Editing a minibinder against a Burkholderia short chain dehydrogenase

The target was a short chain dehydrogenase family protein from Burkholderia pseudomallei.

Target sequence: MQAIHVDGAFLTTKAALKHMYKDDRGGVVIYMGSVHSHEASPLKSAYVTAKHGLLGLARVLAKEGAKHNVRSHVVCPGFVRTPLVDKQIPEQAKELGISEEEVVKKVMLGQTVDGVFTTVEDVAKTVLFLSAFPSAALTGQSFVVSHGWFMQ

Starting binder sequence: QNIQIIIQQLPPAPGKKAPARRSWLIDVLRGMLDEFNLASDEQYEESIRRAERILRIAQRDEDAHFEITVLVLLAILRELQRRFREANQ

Folding the sequences together gives this model.
Amino acid sequence: MQAIHVDGAFLTTKAALKHMYKDDRGGVVIYMGSVHSHEASPLKSAYVTAKHGLLGLARVLAKEGAKHNVRSHVVCPGFVRTPLVDKQIPEQAKELGISEEEVVKKVMLGQTVDGVFTTVEDVAKTVLFLSAFPSAALTGQSFVVSHGWFMQ
Amino acid sequence: QNIQIIIQQLPPAPGKKAPARRSWLIDVLRGMLDEFNLASDEQYEESIRRAERILRIAQRDEDAHFEITVLVLLAILRELQRRFREANQ
């Protein structure tokens, strides 16, 4: 039971590689990471560990897949505004005894350089750029899309 | 030409409800990733509808990390559909 859930990303990679390796068709594997692929936060050890692990997977796949024209990357979003985040804002404001505006500005966006949420559209554009890159020069990397929440 | 997005399954955060971890959700999402090279407007529409159903499950289960991944997938599908429609004008 637990092995099935832990193996989900591994099984998806294995299935995708079967198609990409056939006749060296190639392709690009993008792992969905997070700023927590690079940074830590208290009380998030399992999440941080799993997201850091994607860096290793992408690097190994980049080395093993190169002879089959396969590239790989991790895309690392920062704080993304979603319907679930919208529901969390009033809850966090009540828990912390601060305004909803302060939750957004200080708790969620405080580490950004410009106070702006990462959009799913910007993350998607990054994925498409990486997939369409015309050469093997760009492989095995992580790309942080976070309004400066994390910097390498 | 082959774009694959891999979602790492994560244990729930301490003190949070365990998200539903079902092999069928993994299988459906994997199928959508394999279809990024879709050949018709109807194939894009069906993939978008499938992703929208998966999104509602992520939201019902309060799985914020899964929600973001599915939203990004939807944004990719919609952009690829837009490009497909432009190429056929």

Every structure here, and the effect of every edit, came from computed predictions rather than measurements.

Round 1 set T69M against the starting design, the first baseline, and predicted binding was about equivalent. The binder's Thr69, on its second helix, rested against the target's Met32, and the longer methionine kept that same partner. Nearby contacts shuffled without a net benefit, and the edit was not kept.

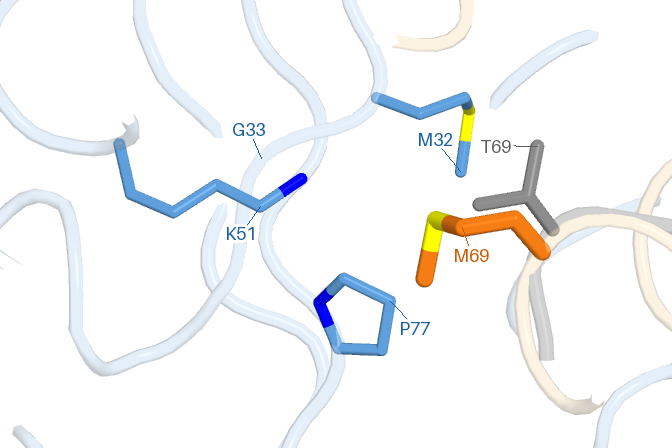
T69M beside the target's Met32, Gly33, Lys51 and Pro77, with the old side chain gray, the new one orange and target residues blue. Throughout, dashed lines are the polar contacts of just the one model drawn; the description keeps to bonds found in a majority of the models.

Once R22M/D63A/V72A was introduced in round 2, the modelled interaction weakened sharply. The binder's Val72 had nestled among the target's Met32, Val120, Val123 and Ala124, which alanine could only graze. The other two positions had little contact before or after, so an underfilled hydrophobic patch is the likeliest cause, though V72A was not tested alone. The baseline stood.

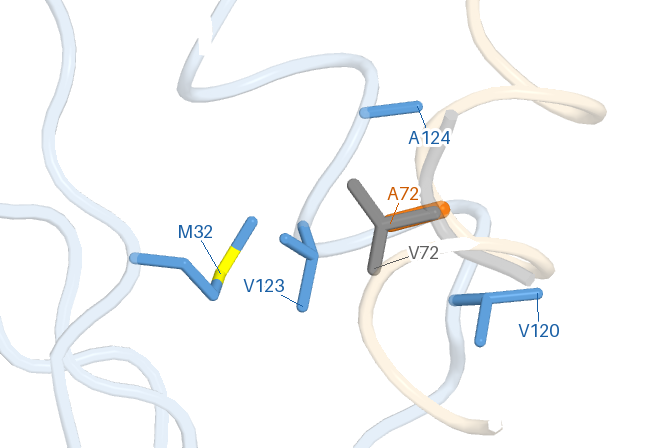
V72A among the target's Met32, Val120, Val123 and Ala124.

With I76N applied in round 3, predicted binding was greatly reduced, and the edit was dropped. The binder's Ile76, one helical turn beyond Val72, had lain against the target's Ala124 and Val127. The variant could not be placed reliably, so its contacts are unknown, but a polar amide is probably a poor match for that greasy surface.

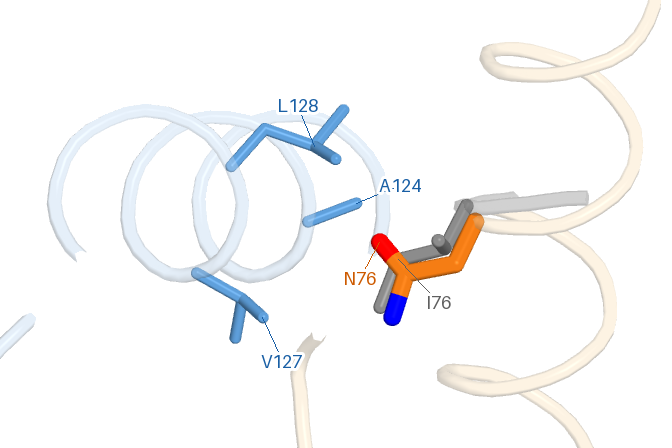
I76N laid onto the earlier design's pose, with the target's Ala124, Val127 and Leu128.

As a result of Q4V/I7V/R21K in round 4, computed affinity was neither clearly gained nor lost, leaving the baseline in place. On the binder's first strand, Val4 met the target's Ala16 and Met20 just as Gln4 had. It also kept the hydrogen bonds to the target's Val28 and Ile30, which run between backbones and need no particular side chain. Binder positions 7 and 21 had no lasting contact in either form.

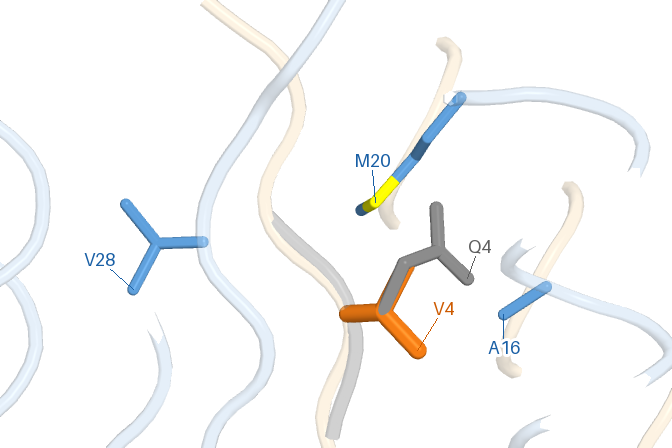
Q4V with the target's Ala16, Met20 and Val28.

For N2Q/R21Y/V72I in round 5, predicted binding was steady, and nothing was carried forward. The binder's Ile72 retained the target's Met32, Val120 and Val123, though not Ala124, suggesting that this patch accepts a slightly larger branched side chain. At binder position 2, glutamine exchanged a hydrogen bond to the target's Gly26 backbone for contact with Arg25. The binder's Tyr21 found no regular partner.

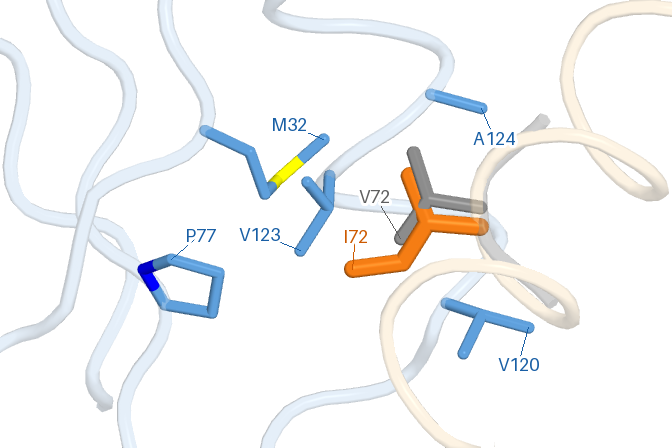
V72I among the target's Met32, Pro77, Val120, Val123 and Ala124.

Round 6 compared N2F/L10Y/E79I with the baseline, and the two were predicted to bind about equally. The binder's Phe2 gave up the bond to the target's Gly26 and leaned on His19 and Met20. Its Tyr10 added the target's His5 to an existing contact with Tyr47, and its Ile79 touched the target's Leu128 as glutamate had. The extra nonpolar surface brought no evident gain and was not kept.

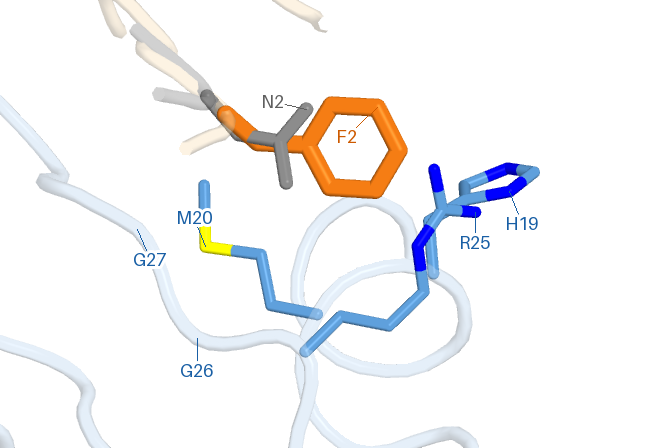
N2F with the target's His19, Met20, Arg25, Gly26 and Gly27.

Once L10Y/D63W/E67L was introduced in round 7, the predicted interaction became far weaker, so the baseline stayed. The binder's Glu67, on the second helix, had hydrogen bonded to the target's Thr82 and the backbone of Leu84. Leucine still touched Leu84 but could form neither bond. That loss is a plausible cause, although the binder's Tyr10 also left the target's Tyr47 for His5, and its Trp63 made no stable contact.

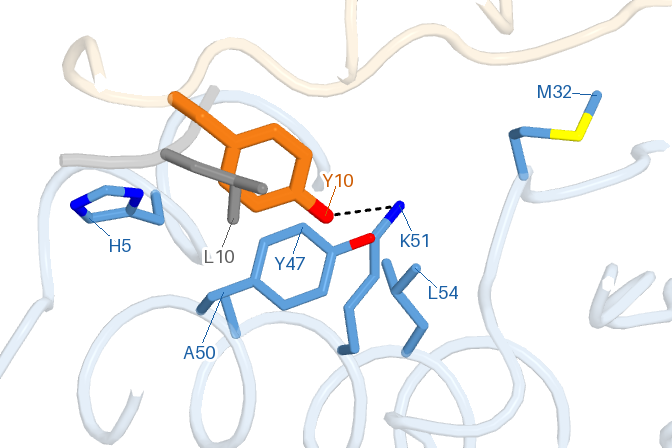
L10Y with the target's His5, Met32, Tyr47, Ala50, Lys51 and Leu54.

With D63F applied in round 8, binding was predicted to be maintained. This binder loop position only brushed the target's Leu84, as either aspartate or phenylalanine. The edit was not kept, but such tolerance hints that position 63 was not the main trouble in rounds 2 and 7.

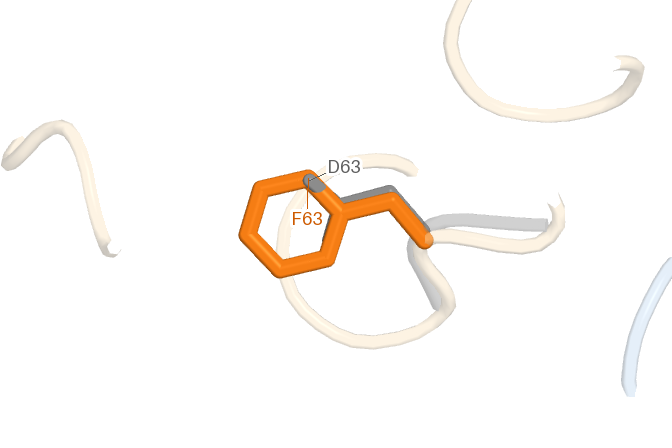
D63F, with no target residue close enough to draw.

As a result of E62H/L71F/R83H in round 9, expected affinity hardly moved, and the baseline was retained. The binder's Leu71 had sat against the target's Thr82 and Val120, and the larger phenylalanine reached Pro83 too. Binder position 62 still skimmed the target's Leu84, while position 83 lost a faint touch on the target's Leu128.

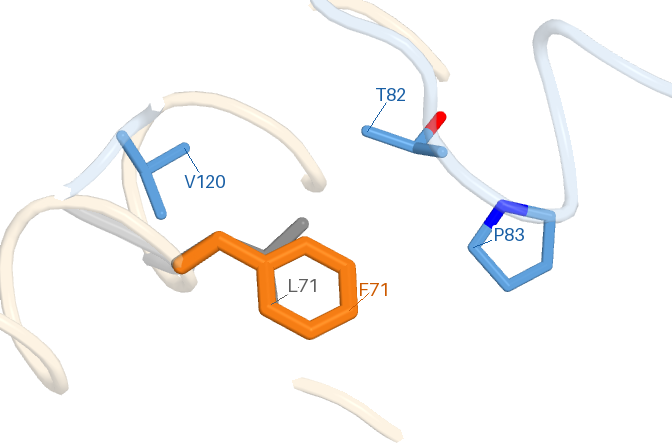
L71F with the target's Thr82, Pro83 and Val120.

For R21K alone in round 10, modelled binding stayed level. The edit exchanged one positive side chain for another on the binder's second strand, where neither engaged the target consistently. It was set aside.

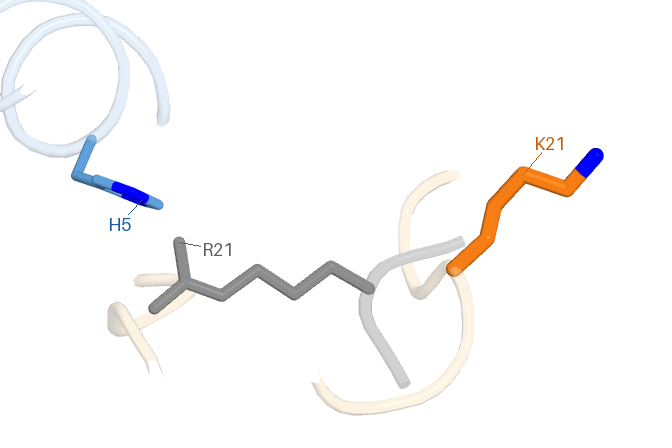
R21K with the target's His5.

Round 11 put E42G up against the baseline, and predicted binding was stronger. Position 42, in the binder's first helix, had no settled contact with the target before or after. The binder's Arg30 picked up the target's Ala15, but the contacts do not really explain the improvement. The E42G design became the baseline.

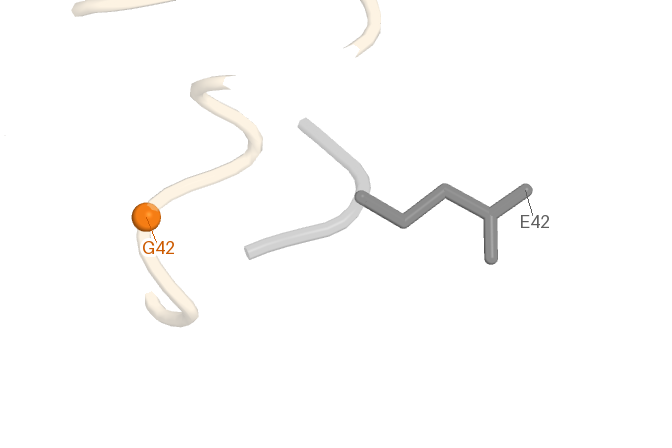
E42G with the old binder laid onto the new pose and no target residue near enough to draw.

Once I6L was introduced in round 12, the modelled interaction weakened. The binder's Ile6 had fitted against the target's Ala9, Thr12, Val29 and Tyr31 while pairing its backbone with Ile30 and Met32. With leucine the binder shifted, leaving this position only a glancing contact with the target's Ile30, and the binder's Asn2 lost its hydrogen bonds. Isoleucine branches close to the backbone and favors strands, which may have mattered for this particular pairing. The edit was not adopted.

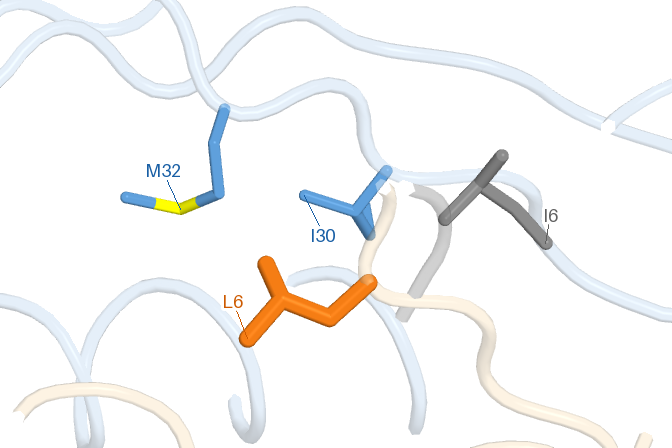
I6L with the target's Ile30 and Met32, the old binder laid onto the new pose.

With L38T applied in round 13, predicted binding was reduced, and the baseline held. Leu38, on the binder's third strand, had lightly touched the target's His19 and Arg25, and threonine did not keep even that. The first strand gained some side chain contacts but lost backbone bonds to the target's Val28 and Ile30, so the leucine may have supported the pairing indirectly.

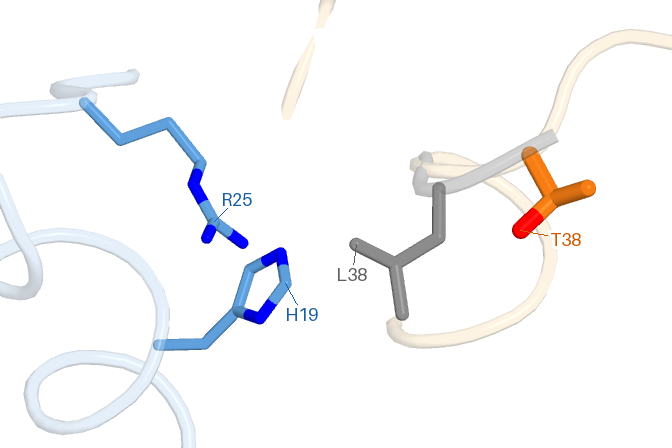
L38T with the target's His19 and Arg25.

As a result of L71Y in round 14, computed affinity fell, and the edit was discarded. The binder's Tyr71 kept the target's Thr82 and reached Pro83 but let go of Val120. Phenylalanine had held all three, so the added hydroxyl may have made the ring harder to seat. The binder's Leu10 and Arg30 also lost contacts farther away.

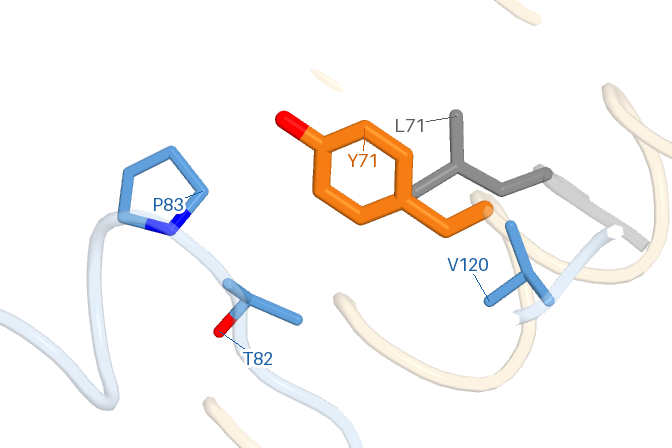
L71Y with the target's Thr82, Pro83 and Val120.

For L10S/E62K/E67D in round 15, predicted binding was lower. The binder's Ser10 hydrogen bonded to the target's Lys51 but gave up His5 and Tyr47. Reversing the charge at binder position 62 removed a salt bridge that this baseline made with the target's Lys87. The binder's Asp67, one carbon shorter than glutamate, lost the hydrogen bonds to the target's Thr82 and Leu84. Any of these could have contributed, and none was kept.

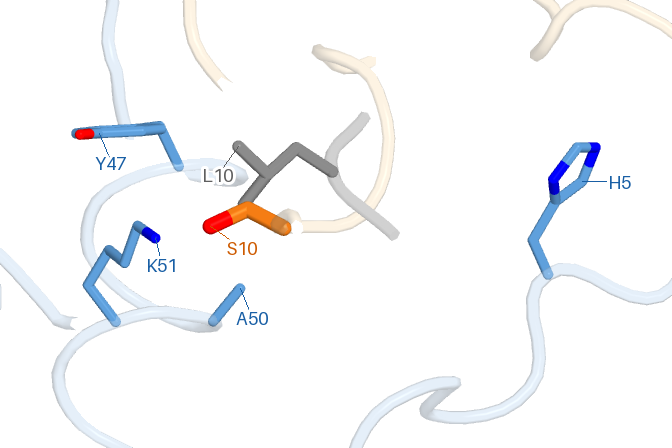
L10S with the target's His5, Tyr47, Ala50 and Lys51.

Round 16 set I6L/S23I/L29G against the baseline, and predicted binding was far stronger. The binder took up a new pose. Its Leu6 now lay against the target's Met20 and Val29, its Ile3 paired with the backbone of the target's Met32, and its Gln1 bonded to the target's Lys51. The binder's Ile23 had no regular partner, and its Gly29 only grazed the target's His5.

Since I6L alone had hurt, the gain seems to have needed at least one of the other edits. Perhaps glycine let the binder's loop adopt a new shape, but no variant isolated it. All three edits joined E42G in the baseline.

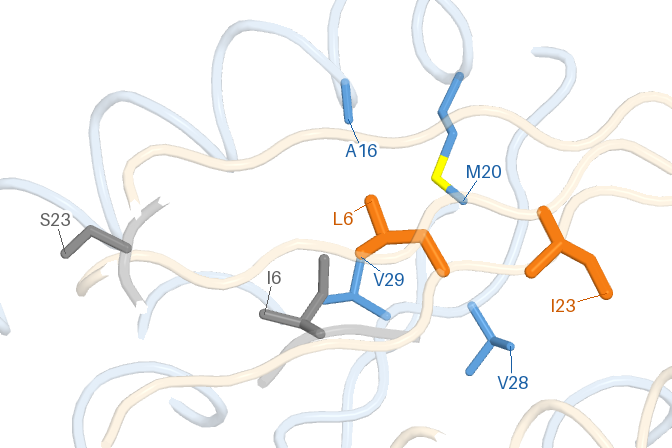
I6L and S23I with the target's Ala16, Met20, Val28 and Val29, the old binder laid onto the new pose.

Once L71E was introduced in round 17, the predicted interaction persisted much as before. The binder's Glu71 lost the target's Thr82 but still met Val120, presumably through the nonpolar stem of its side chain. Tolerance of a charge suggests a partly exposed position. The baseline kept its leucine.

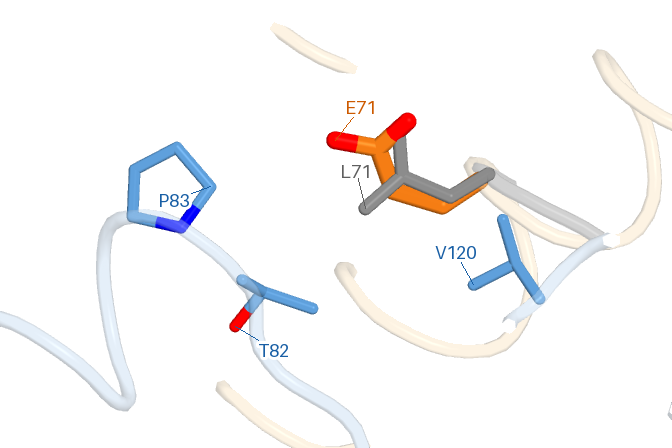
L71E with the target's Thr82, Pro83 and Val120.

With L80I applied in round 18, binding was expected to stay about the same. On the binder's second helix, leucine and isoleucine both rested on the target's Leu128, offering similar hydrophobic bulk. The edit was not carried forward.

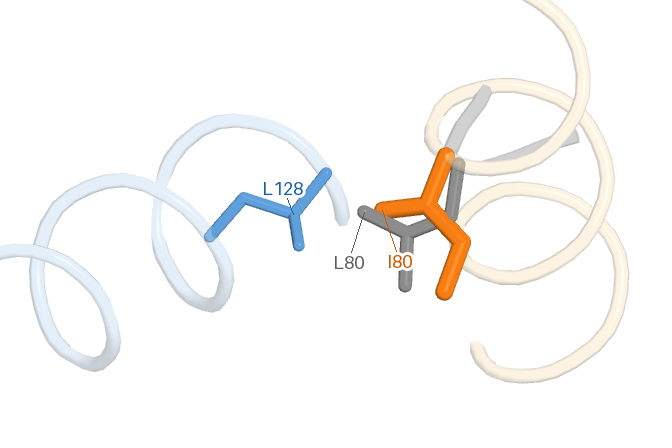
L80I with the target's Leu128.

The best design overall came from round 16. It carried I6L/S23I/L29G/E42G, had a confidently modelled interface, and was predicted to bind far better than the start.

Final binder sequence: QNIQILIQQLPPAPGKKAPARRIWLIDVGRGMLDEFNLASDGQYEESIRRAERILRIAQRDEDAHFEITVLVLLAILRELQRRFREANQ

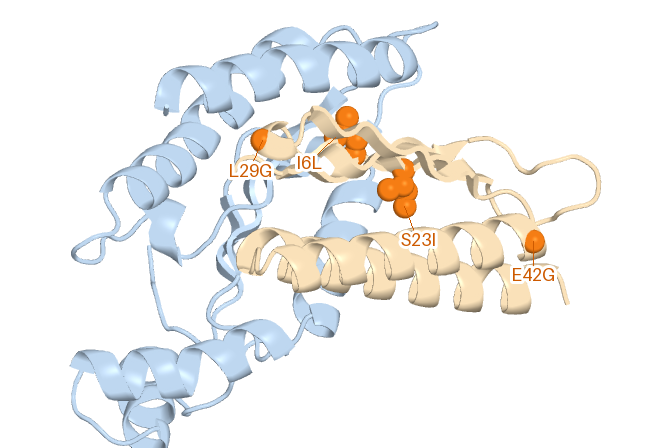
The whole final complex, with the target pale blue, the binder pale orange and side chains that differ from the start as orange spheres.

For this target, the predictions favor a binder that offers both a pairing strand and a hydrophobic helix face. In the best design, the binder's Ile3, Ile5 and Ile7 made backbone bonds to the target's Met32, Ile30 and Val28, an order implying that the strand ran opposite to its starting direction. Beside them, the binder's nonpolar Leu6, Trp24, Ile26 and Val28 covered the target's helix between His5 and Met20. Strand edits need judging in context, since the same leucine at position 6 appeared in both a loss and a large gain.

On the binder's second helix, the predictions favor a branched hydrophobic residue at 72 and isoleucine at 76, facing the target's stretch from Val120 to Leu128, with leucine or isoleucine at 80. They also appear to favor glutamate at binder position 67, long and polar enough to bond to the target's Thr82 and Leu84. Binder positions 21, 63 and 69 were forgiving, as was 71 in the variants that still reached the target's Val120. The edits to avoid are asparagine at 76, tyrosine at 71 and threonine at 38, all tested before the pose changed. On the less direct evidence of combined edits, it is also best to avoid shrinking Val72, or shortening Glu67 or making it nonpolar.